The target is adenosylcobinamide kinase from Eubacteriales, an enzyme of cobalamin biosynthesis, and the sequence used here may be one domain of it. The site is a mostly helical surface where methionines and aromatic residues lie among charged side chains. No assay was performed, so every structure and every effect on binding is a model's prediction.

Target sequence: MILIVGGMAQGKKKFAEDMFAGAEAVRWADGASAALEDFAQAPFGCHFHLLIRRLMEGDPALRAGKMWLSMAAKEKLAQALTRFLLERCRSRVLVTEEIGSGIIPLDPLERLYREQAGRVCCCLAAEADQVWRVVCGVGGRIK

Starting binder, a 71-residue minibinder: MNKEERMKLFYEMADLFSEIVDLMKEKGFSKEKTNKIASILAEGIADAYLEDKSKEQIKKLKKIVKALKKL

In silico complex, binder last:
């Protein structure tokens, strides 16, 4: 699996599409809206950070969301979710925003989200074959 | 055990978790107590999943369901 990280509007999806040039079209599963099963079966997933947010908010479209929301030990959430995704995922590419840079939010729930998205991203990066960071449309390999 | 069996057992634990929470609400547990117990149960499920002890955890969760139904 290849993990692609970067800020909003940095061209991460286009970078991934260019990396796999020769495919007619890359079909993205969108973490903002896809069912977990559909996201996990898709070879290309984007907005992974929003999938994590939906799980933490208990989105009813996500199976087991109520249980994920209830986990108080947030390190275990990141570990369990990472294992679950890695066992289910047929993903070749995952694209996510880097959450945790910039101004620290005042809302405790937003701070918790930033922490958990970062922890899950670290767990995924540890298991990924390659990690790329995209800045202004330019990708640099960091793993 | 293969990964498909592990995922099936994970979903079974999640379904039992949801049943326990629903039963606690039905039996009149406070929101605060329900949330605290739910957190403990979810943590135990995560541990069981990560340690490949899901079958043992399912037996425990089913006992909890049975006990709650008797209230």
């Amino acid at each position: 699996m290849i993990l692609i990280v970067g800020g909003m509007a940095q061209g991460k999806k286009k970078f991934a599409e260019d990396m796999f040039a020769g495919a007619e079209a890359v079909r993205w599963a969108d973490g903002a809206s896809a069912a977990l099963e559909d996201f996990a079966q898709a070879p290309f997933g984007c907005h992974f950070h929003l999938l994590i947010r939906r799980l933490m908010e208990g989105d009813p479209a996500l199976r087991a969301g109520k249980m994920w929301l209830s986990m108080a030990a947030k390190e275990k959430l990141a570990q369990a979710l990472t294992r679950f995704l890695l066992e289910r995922c047929r993903s070749r590419v995952l694209v996510t925003e880097e959450i945790g840079s910039g101004i620290i939010p005042l809302d405790p729930l937003e701070r918790l989200y930033r922490e958990q998205a970062g922890r899950v991203c670290c767990c995924l990066a540890a298991e990924a074959d390659q990690v790329w960071r995209v800045v202004c449309g330019v990708g640099g390999r960091i793993k | 055990m293969n990964k498909e069996e592990r995922m099936k057992l994970f979903y079974e634990m999640a379904d039992l978790f949801s049943e326990i929470v629903d039963l606690m609400k039905e039996k009149g547990f406070s929101k605060e107590k329900t949330n605290k117990i739910a957190s403990i149960l979810a943590e135990g499920i995560a541990d069981a999943y990560l340690e490949d002890k899901s079958k043992e955890q399912i037996k425990k969760l089913k006992k909890i369901v049975k006990a709650l139904k008797k209230l």

The binder meets the site with two helices. From helix 1, F10, Y11 and F17 reach a target patch that includes M67, W68 and F84. From helix 2, A42 and A46 lie against the target's M71, while Y49 and L50 sit by its A80 and R83. Each step modifies the template, meaning the best design so far, and is compared with it.

The L50Y variant probably binds the target less well than the template. On helix 2, the binder's L50 rests against target Q79, A80 and R83, and its backbone hydrogen bonds to R83. With tyrosine there, the model cannot place the binder reliably. The long, rigid ring may not fit where leucine does, and the substitution is dropped.

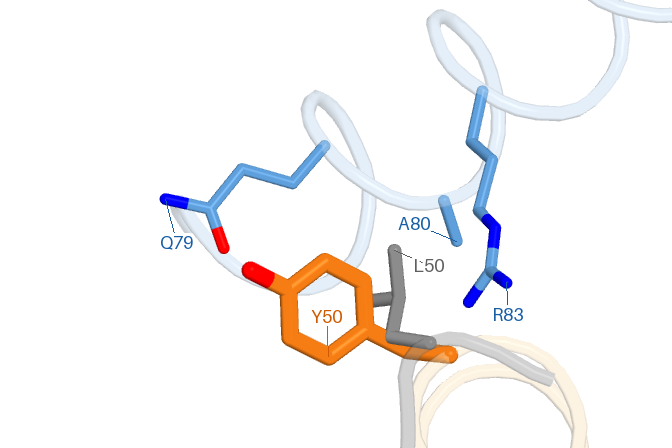
L50Y beside target Q79, A80 and R83, with the old side chain in gray, the new one in orange and target residues in blue. These views use one predicted model apiece and draw its polar contacts as dashes; the text follows the consensus of the predictions, so the two can differ.

Consider F17I. Relative to the template, predicted affinity is lowered. The binder's F17 extends from helix 1 onto target K66, M67 and S70, whereas the isoleucine variant has no dependable docking. Isoleucine is also hydrophobic, but it is shorter and branches near the backbone, so it probably cannot cover the same surface. F17 stays.

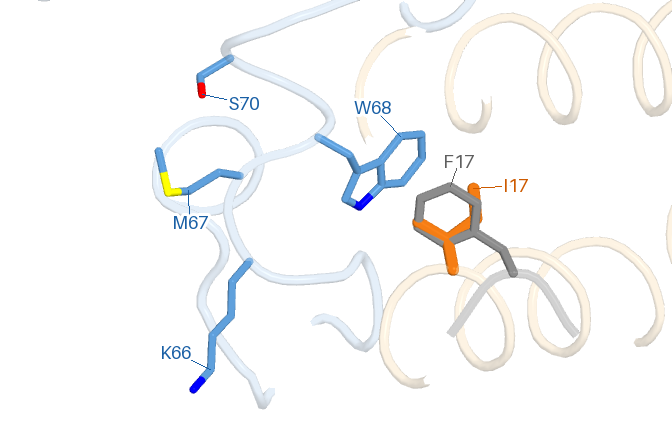
F17I with target K66, M67, W68 and S70.

When Y11Q+Y49Q is introduced, the modelled complex is weaker. The binder's Y11 hydrogen bonds to target E37 and lies against R63, F84 and R88. Its Y49 covers A80, R83 and F84, with hydrogen bonds to R83, E87 and the F84 backbone. Glutamine can hydrogen bond but offers no ring, which may be why the binding mode becomes uncertain. The cost cannot be divided between the two positions, and both tyrosines remain.

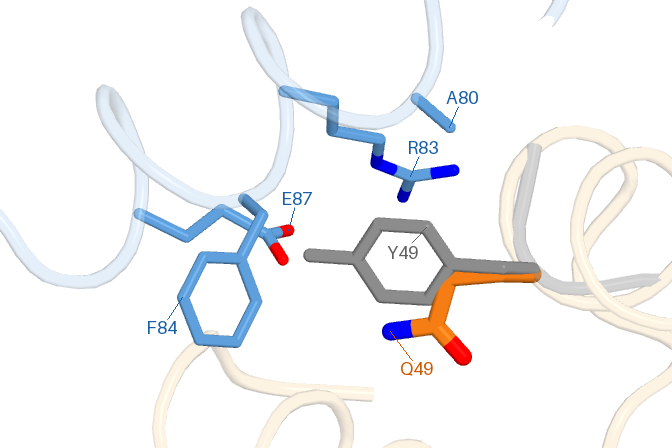
Y49Q, with the variant laid onto the earlier design's pose, near target A80, R83, F84 and E87.

If K3G+F17Y is introduced, binding is expected to improve greatly. Binder Y17 still lies on target K66 and M67, and now hydrogen bonds to S70. Near the start of helix 1, G3 only grazes target E87, where K3 used to rest. Elsewhere, binder R6 settles against E87 and both F10 and I45 reach M71, while the D47 packing on K76 and the L50 contact with A80 are lost. The added hydroxyl and a closer fit around M71 are plausible causes, though neither substitution is tested alone. The double variant becomes the template.

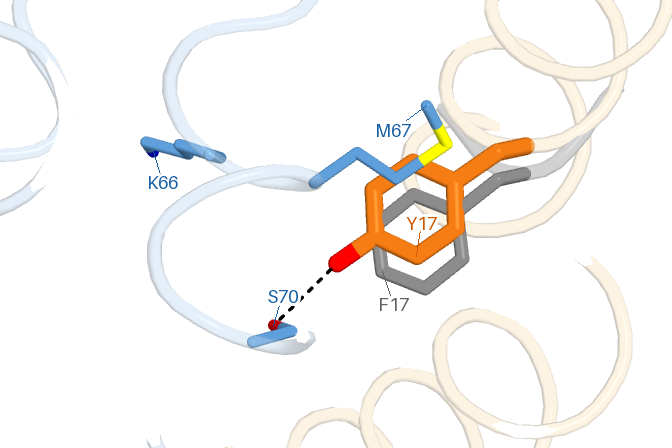
F17Y with target K66, M67 and S70.

The G3N variant probably binds much worse. Unlike glycine, binder N3 leans on target E87 and hydrogen bonds to its backbone, and D47 regains its packing on K76. However, F10 and I45 both lose M71. A side chain at position 3 may shift the binder enough to loosen the hydrophobic center, a cost that a new bond at the rim would not repay. G3 is kept.

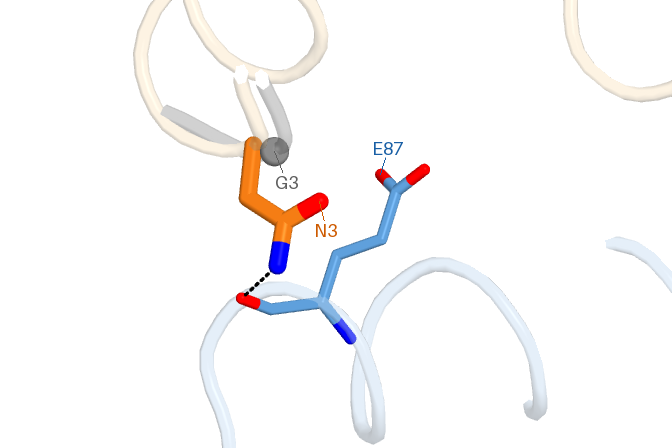
G3N next to target E87.

Consider Y49V, which sharply lowers computed affinity. The binder's Y49 spans target A80, R83 and F84, and its hydroxyl can reach the F84 backbone. Valine is too short to do the same and is less comfortable in a helix. No trustworthy complex emerges, suggesting that a small hydrophobe cannot stand in for this ring. The template is unchanged.

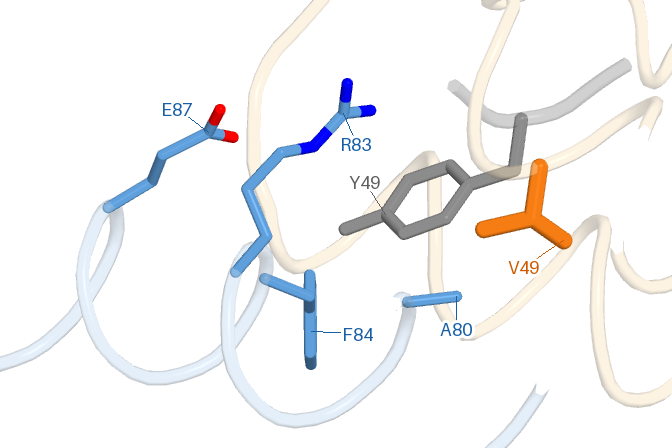
Y49V with target A80, R83, F84 and E87.

When Y11H+E51M is introduced, the predicted complex is far weaker. In the template, binder Y11 hydrogen bonds to target E37 and nestles against E37, R63 and F84, while E51 hardly meets R83. The variant has no well-defined placement. Histidine is shorter and more polar than tyrosine, making position 11 the likelier cause, but E51M is not excluded. Neither is retained.

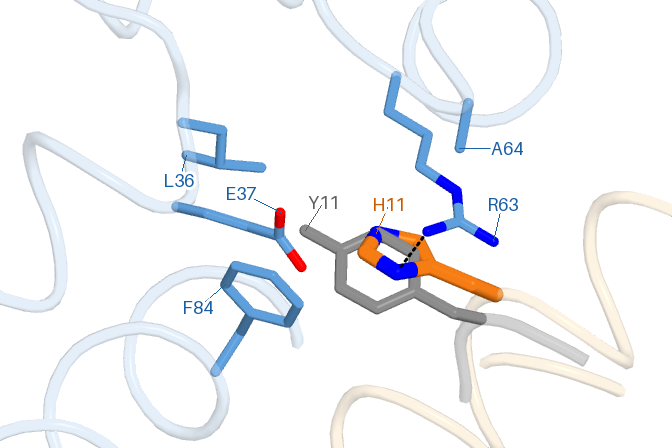
Y11H among target L36, E37, R63, A64 and F84.

If Y17F+A42L is introduced, binding is predicted to weaken greatly. Phenylalanine at binder position 17 lacks the hydroxyl that bonds to target S70, and leucine adds bulk where A42 sits close against S70 and M71. The docking becomes unreliable. Since the starting design docks with F17, crowding at position 42 is a reasonable suspect, although the pair does not isolate it. Both are discarded.

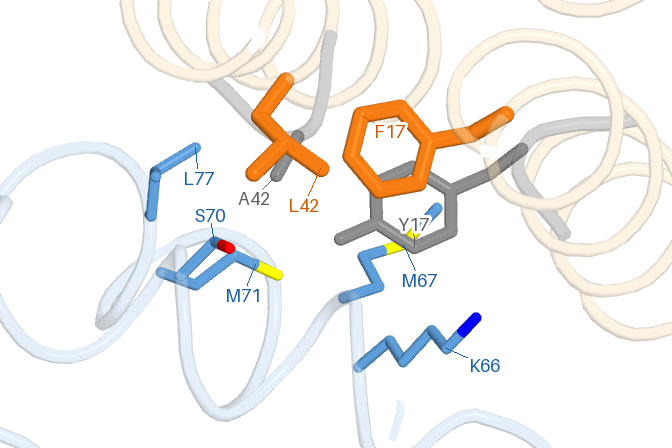
Y17F+A42L with target K66, M67, S70, M71 and L77.

The S39E variant probably binds better. On helix 2, binder S39 only brushes target S70 and K74, whereas the longer E39 lies against A73 and K74. Its negative charge should also suit the nearby lysine, although the model shows packing and no salt bridge. The template now carries K3G+F17Y+S39E.

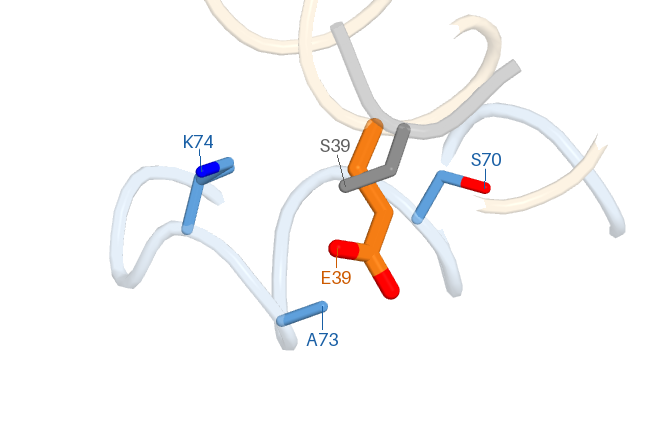
S39E with target S70, A73 and K74.

Consider R6N+F10A. Relative to the template, expected affinity is much lower. Binder F10 sits among target M67, W68, M71 and F84, and R6 forms a salt bridge with E87 despite lying near the like-charged R83. Alanine would leave a hollow in the hydrophobic center, and asparagine cannot form the salt bridge. Either could account for the failure to find a convincing complex, and both original residues stay.

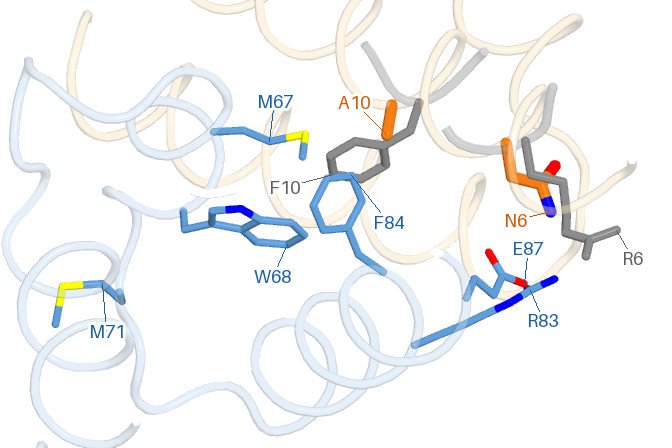
R6N+F10A with target M67, W68, M71, R83, F84 and E87.

When E39A is introduced, the computed complex is weaker. Binder A39 still touches target K74, but it loses A73 and carries no charge to complement the lysine. Reach, charge or both may therefore underlie the advantage of glutamate, which is kept.

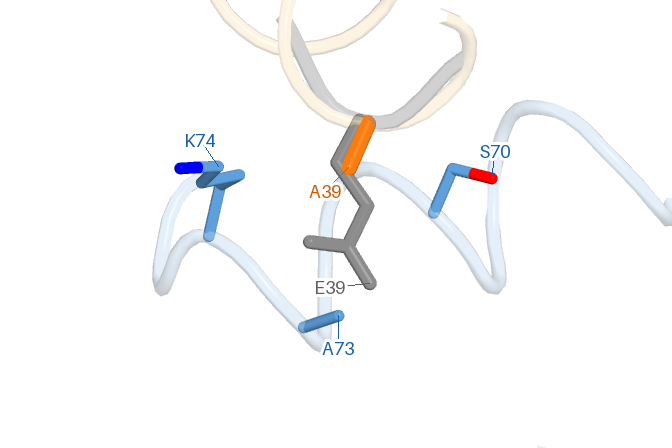
E39A with target S70, A73 and K74.

If Y49I is introduced, binding is expected to weaken severely. Isoleucine offers more hydrophobic surface than valine, yet the binder again lacks a credible placement. It probably cannot reproduce the flat contact of Y49 with target A80, R83 and F84, and it has no hydroxyl for the F84 backbone. Y49 remains.

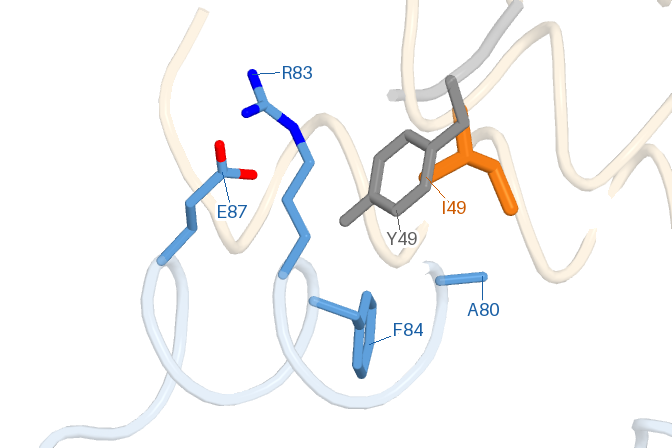
Y49I with target A80, R83, F84 and E87.

The E39R+A46Q variant probably binds much worse. Arginine at binder position 39 brings a positive charge to where glutamate lay against target A73 and K74. Glutamine needs more room than A46, which fits snugly against M71 and K76. Repulsion, crowding or both could explain why the model cannot settle on a complex, and the pair is dropped.

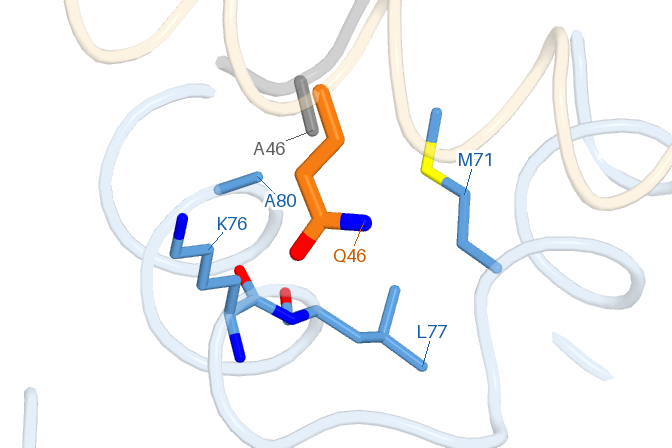
A46Q with target M71, K76, L77 and A80.

Consider L50E. Predicted affinity is neither appreciably raised nor lowered. Binder E50 gives up the leucine's packing on target Q79 and R83 but keeps the backbone hydrogen bond to R83. Elsewhere, binder A14 gains contact with target A64, and K25 no longer lies close to the like-charged K66. The leucine's packing thus seems dispensable, even though tyrosine is poorly tolerated here. With no clear gain, the template keeps L50.

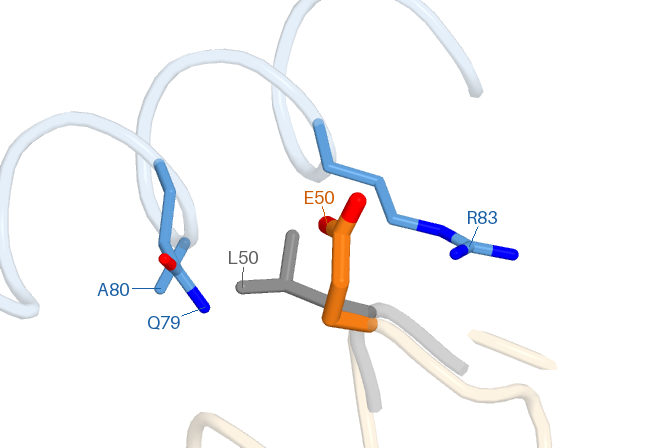
L50E with target Q79, A80 and R83.

When Y11H+L50Q is introduced, the modelled complex is much weaker, with no dependable docking. The substitutions remove the binder tyrosine that bonds to target E37 and the leucine that rests on Q79 and R83. Position 50 has just accepted a side chain shaped much like glutamine, and Y11H has now appeared in two poor variants. Suspicion falls on the histidine, though it is never tested alone. Neither substitution is kept.

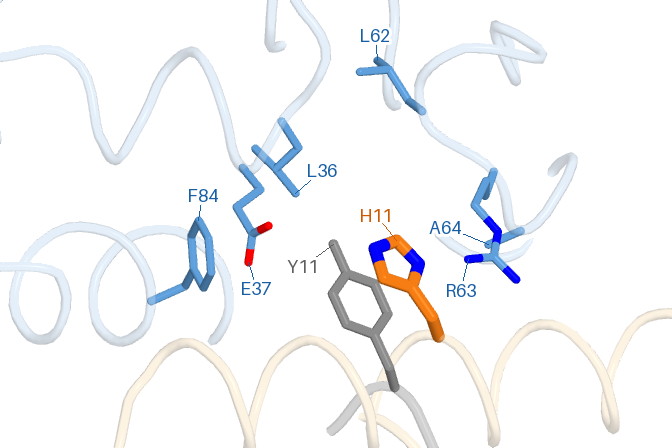
Y11H among target L36, E37, L62, R63, A64 and F84.

If Y49D is introduced, binding is predicted to weaken greatly. Binder D49 preserves the backbone hydrogen bond to target R83, but loses the packing on A80, R83 and F84 and the bond to the F84 backbone. On helix 1, G3 gains a backbone hydrogen bond to target R88 while E4 loses its salt bridge there. A negative charge near R83 appears to be no replacement for the ring, so Y49 stays.

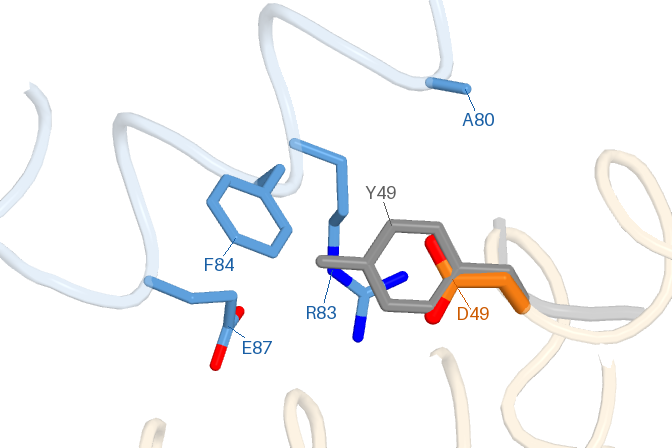
Y49D with target A80, R83, F84 and E87.

The E39K variant probably binds far worse. Lysine has enough length to replace the glutamate's packing on target A73 and K74, yet the binder's placement becomes uncertain. Repulsion from K74 is the natural inference, consistent with the larger loss here than with neutral alanine and with the poor result of the pair containing E39R. E39 is retained.

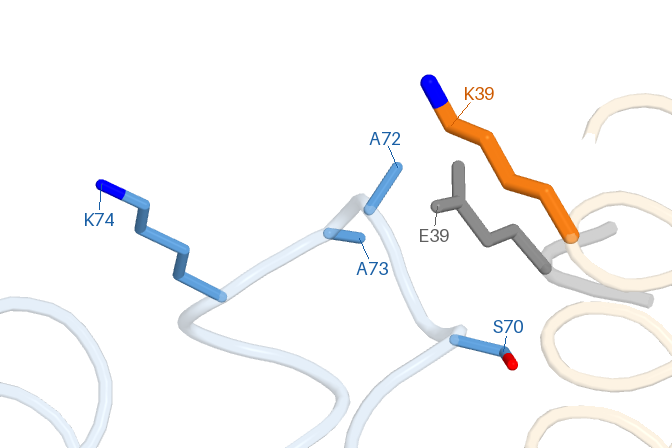
E39K with target S70, A72, A73 and K74.

The best design overall carries K3G+F17Y+S39E. It is predicted to bind far better than the starting design, and its interface is modelled with confidence.

Final binder: MNGEERMKLFYEMADLYSEIVDLMKEKGFSKEKTNKIAEILAEGIADAYLEDKSKEQIKKLKKIVKALKKL

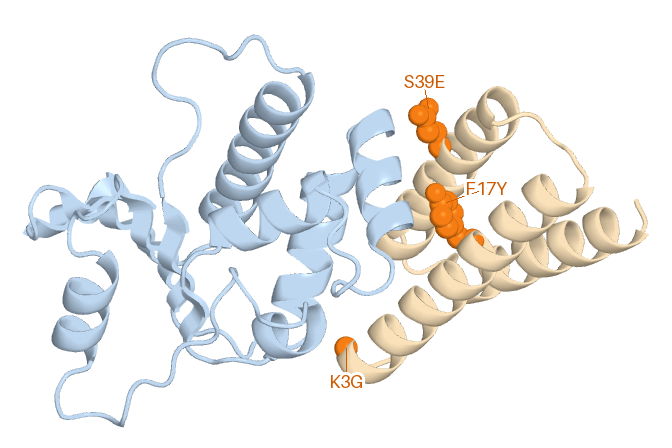
The whole final complex, with the target in pale blue, the binder in pale orange and the side chains that differ from the start as orange spheres.

For this target, the predictions favor aromatic residues over the hydrophobic patch of M67, W68, M71 and F84, with hydroxyl groups where polar partners border it. The firmest case is binder Y49, which covers target A80, R83 and F84 and is not replaced by valine, isoleucine or aspartate. Position 17 favors a ring over isoleucine, and tyrosine there can bond to target S70. Binder F10 in the center, Y11 by target E37, R6 by E87 and the small A42 and A46 against M71 also look worth keeping, though that evidence comes only from paired substitutions.

At the rim, the predictions favor glutamate at binder position 39, beside target K74, and glycine over asparagine at position 3. Position 50 accepts leucine or glutamate but disfavors tyrosine. The changes to avoid are a positive charge facing K74, the loss of an interface ring, probably extra bulk against M71, and peripheral contacts gained at the expense of central packing.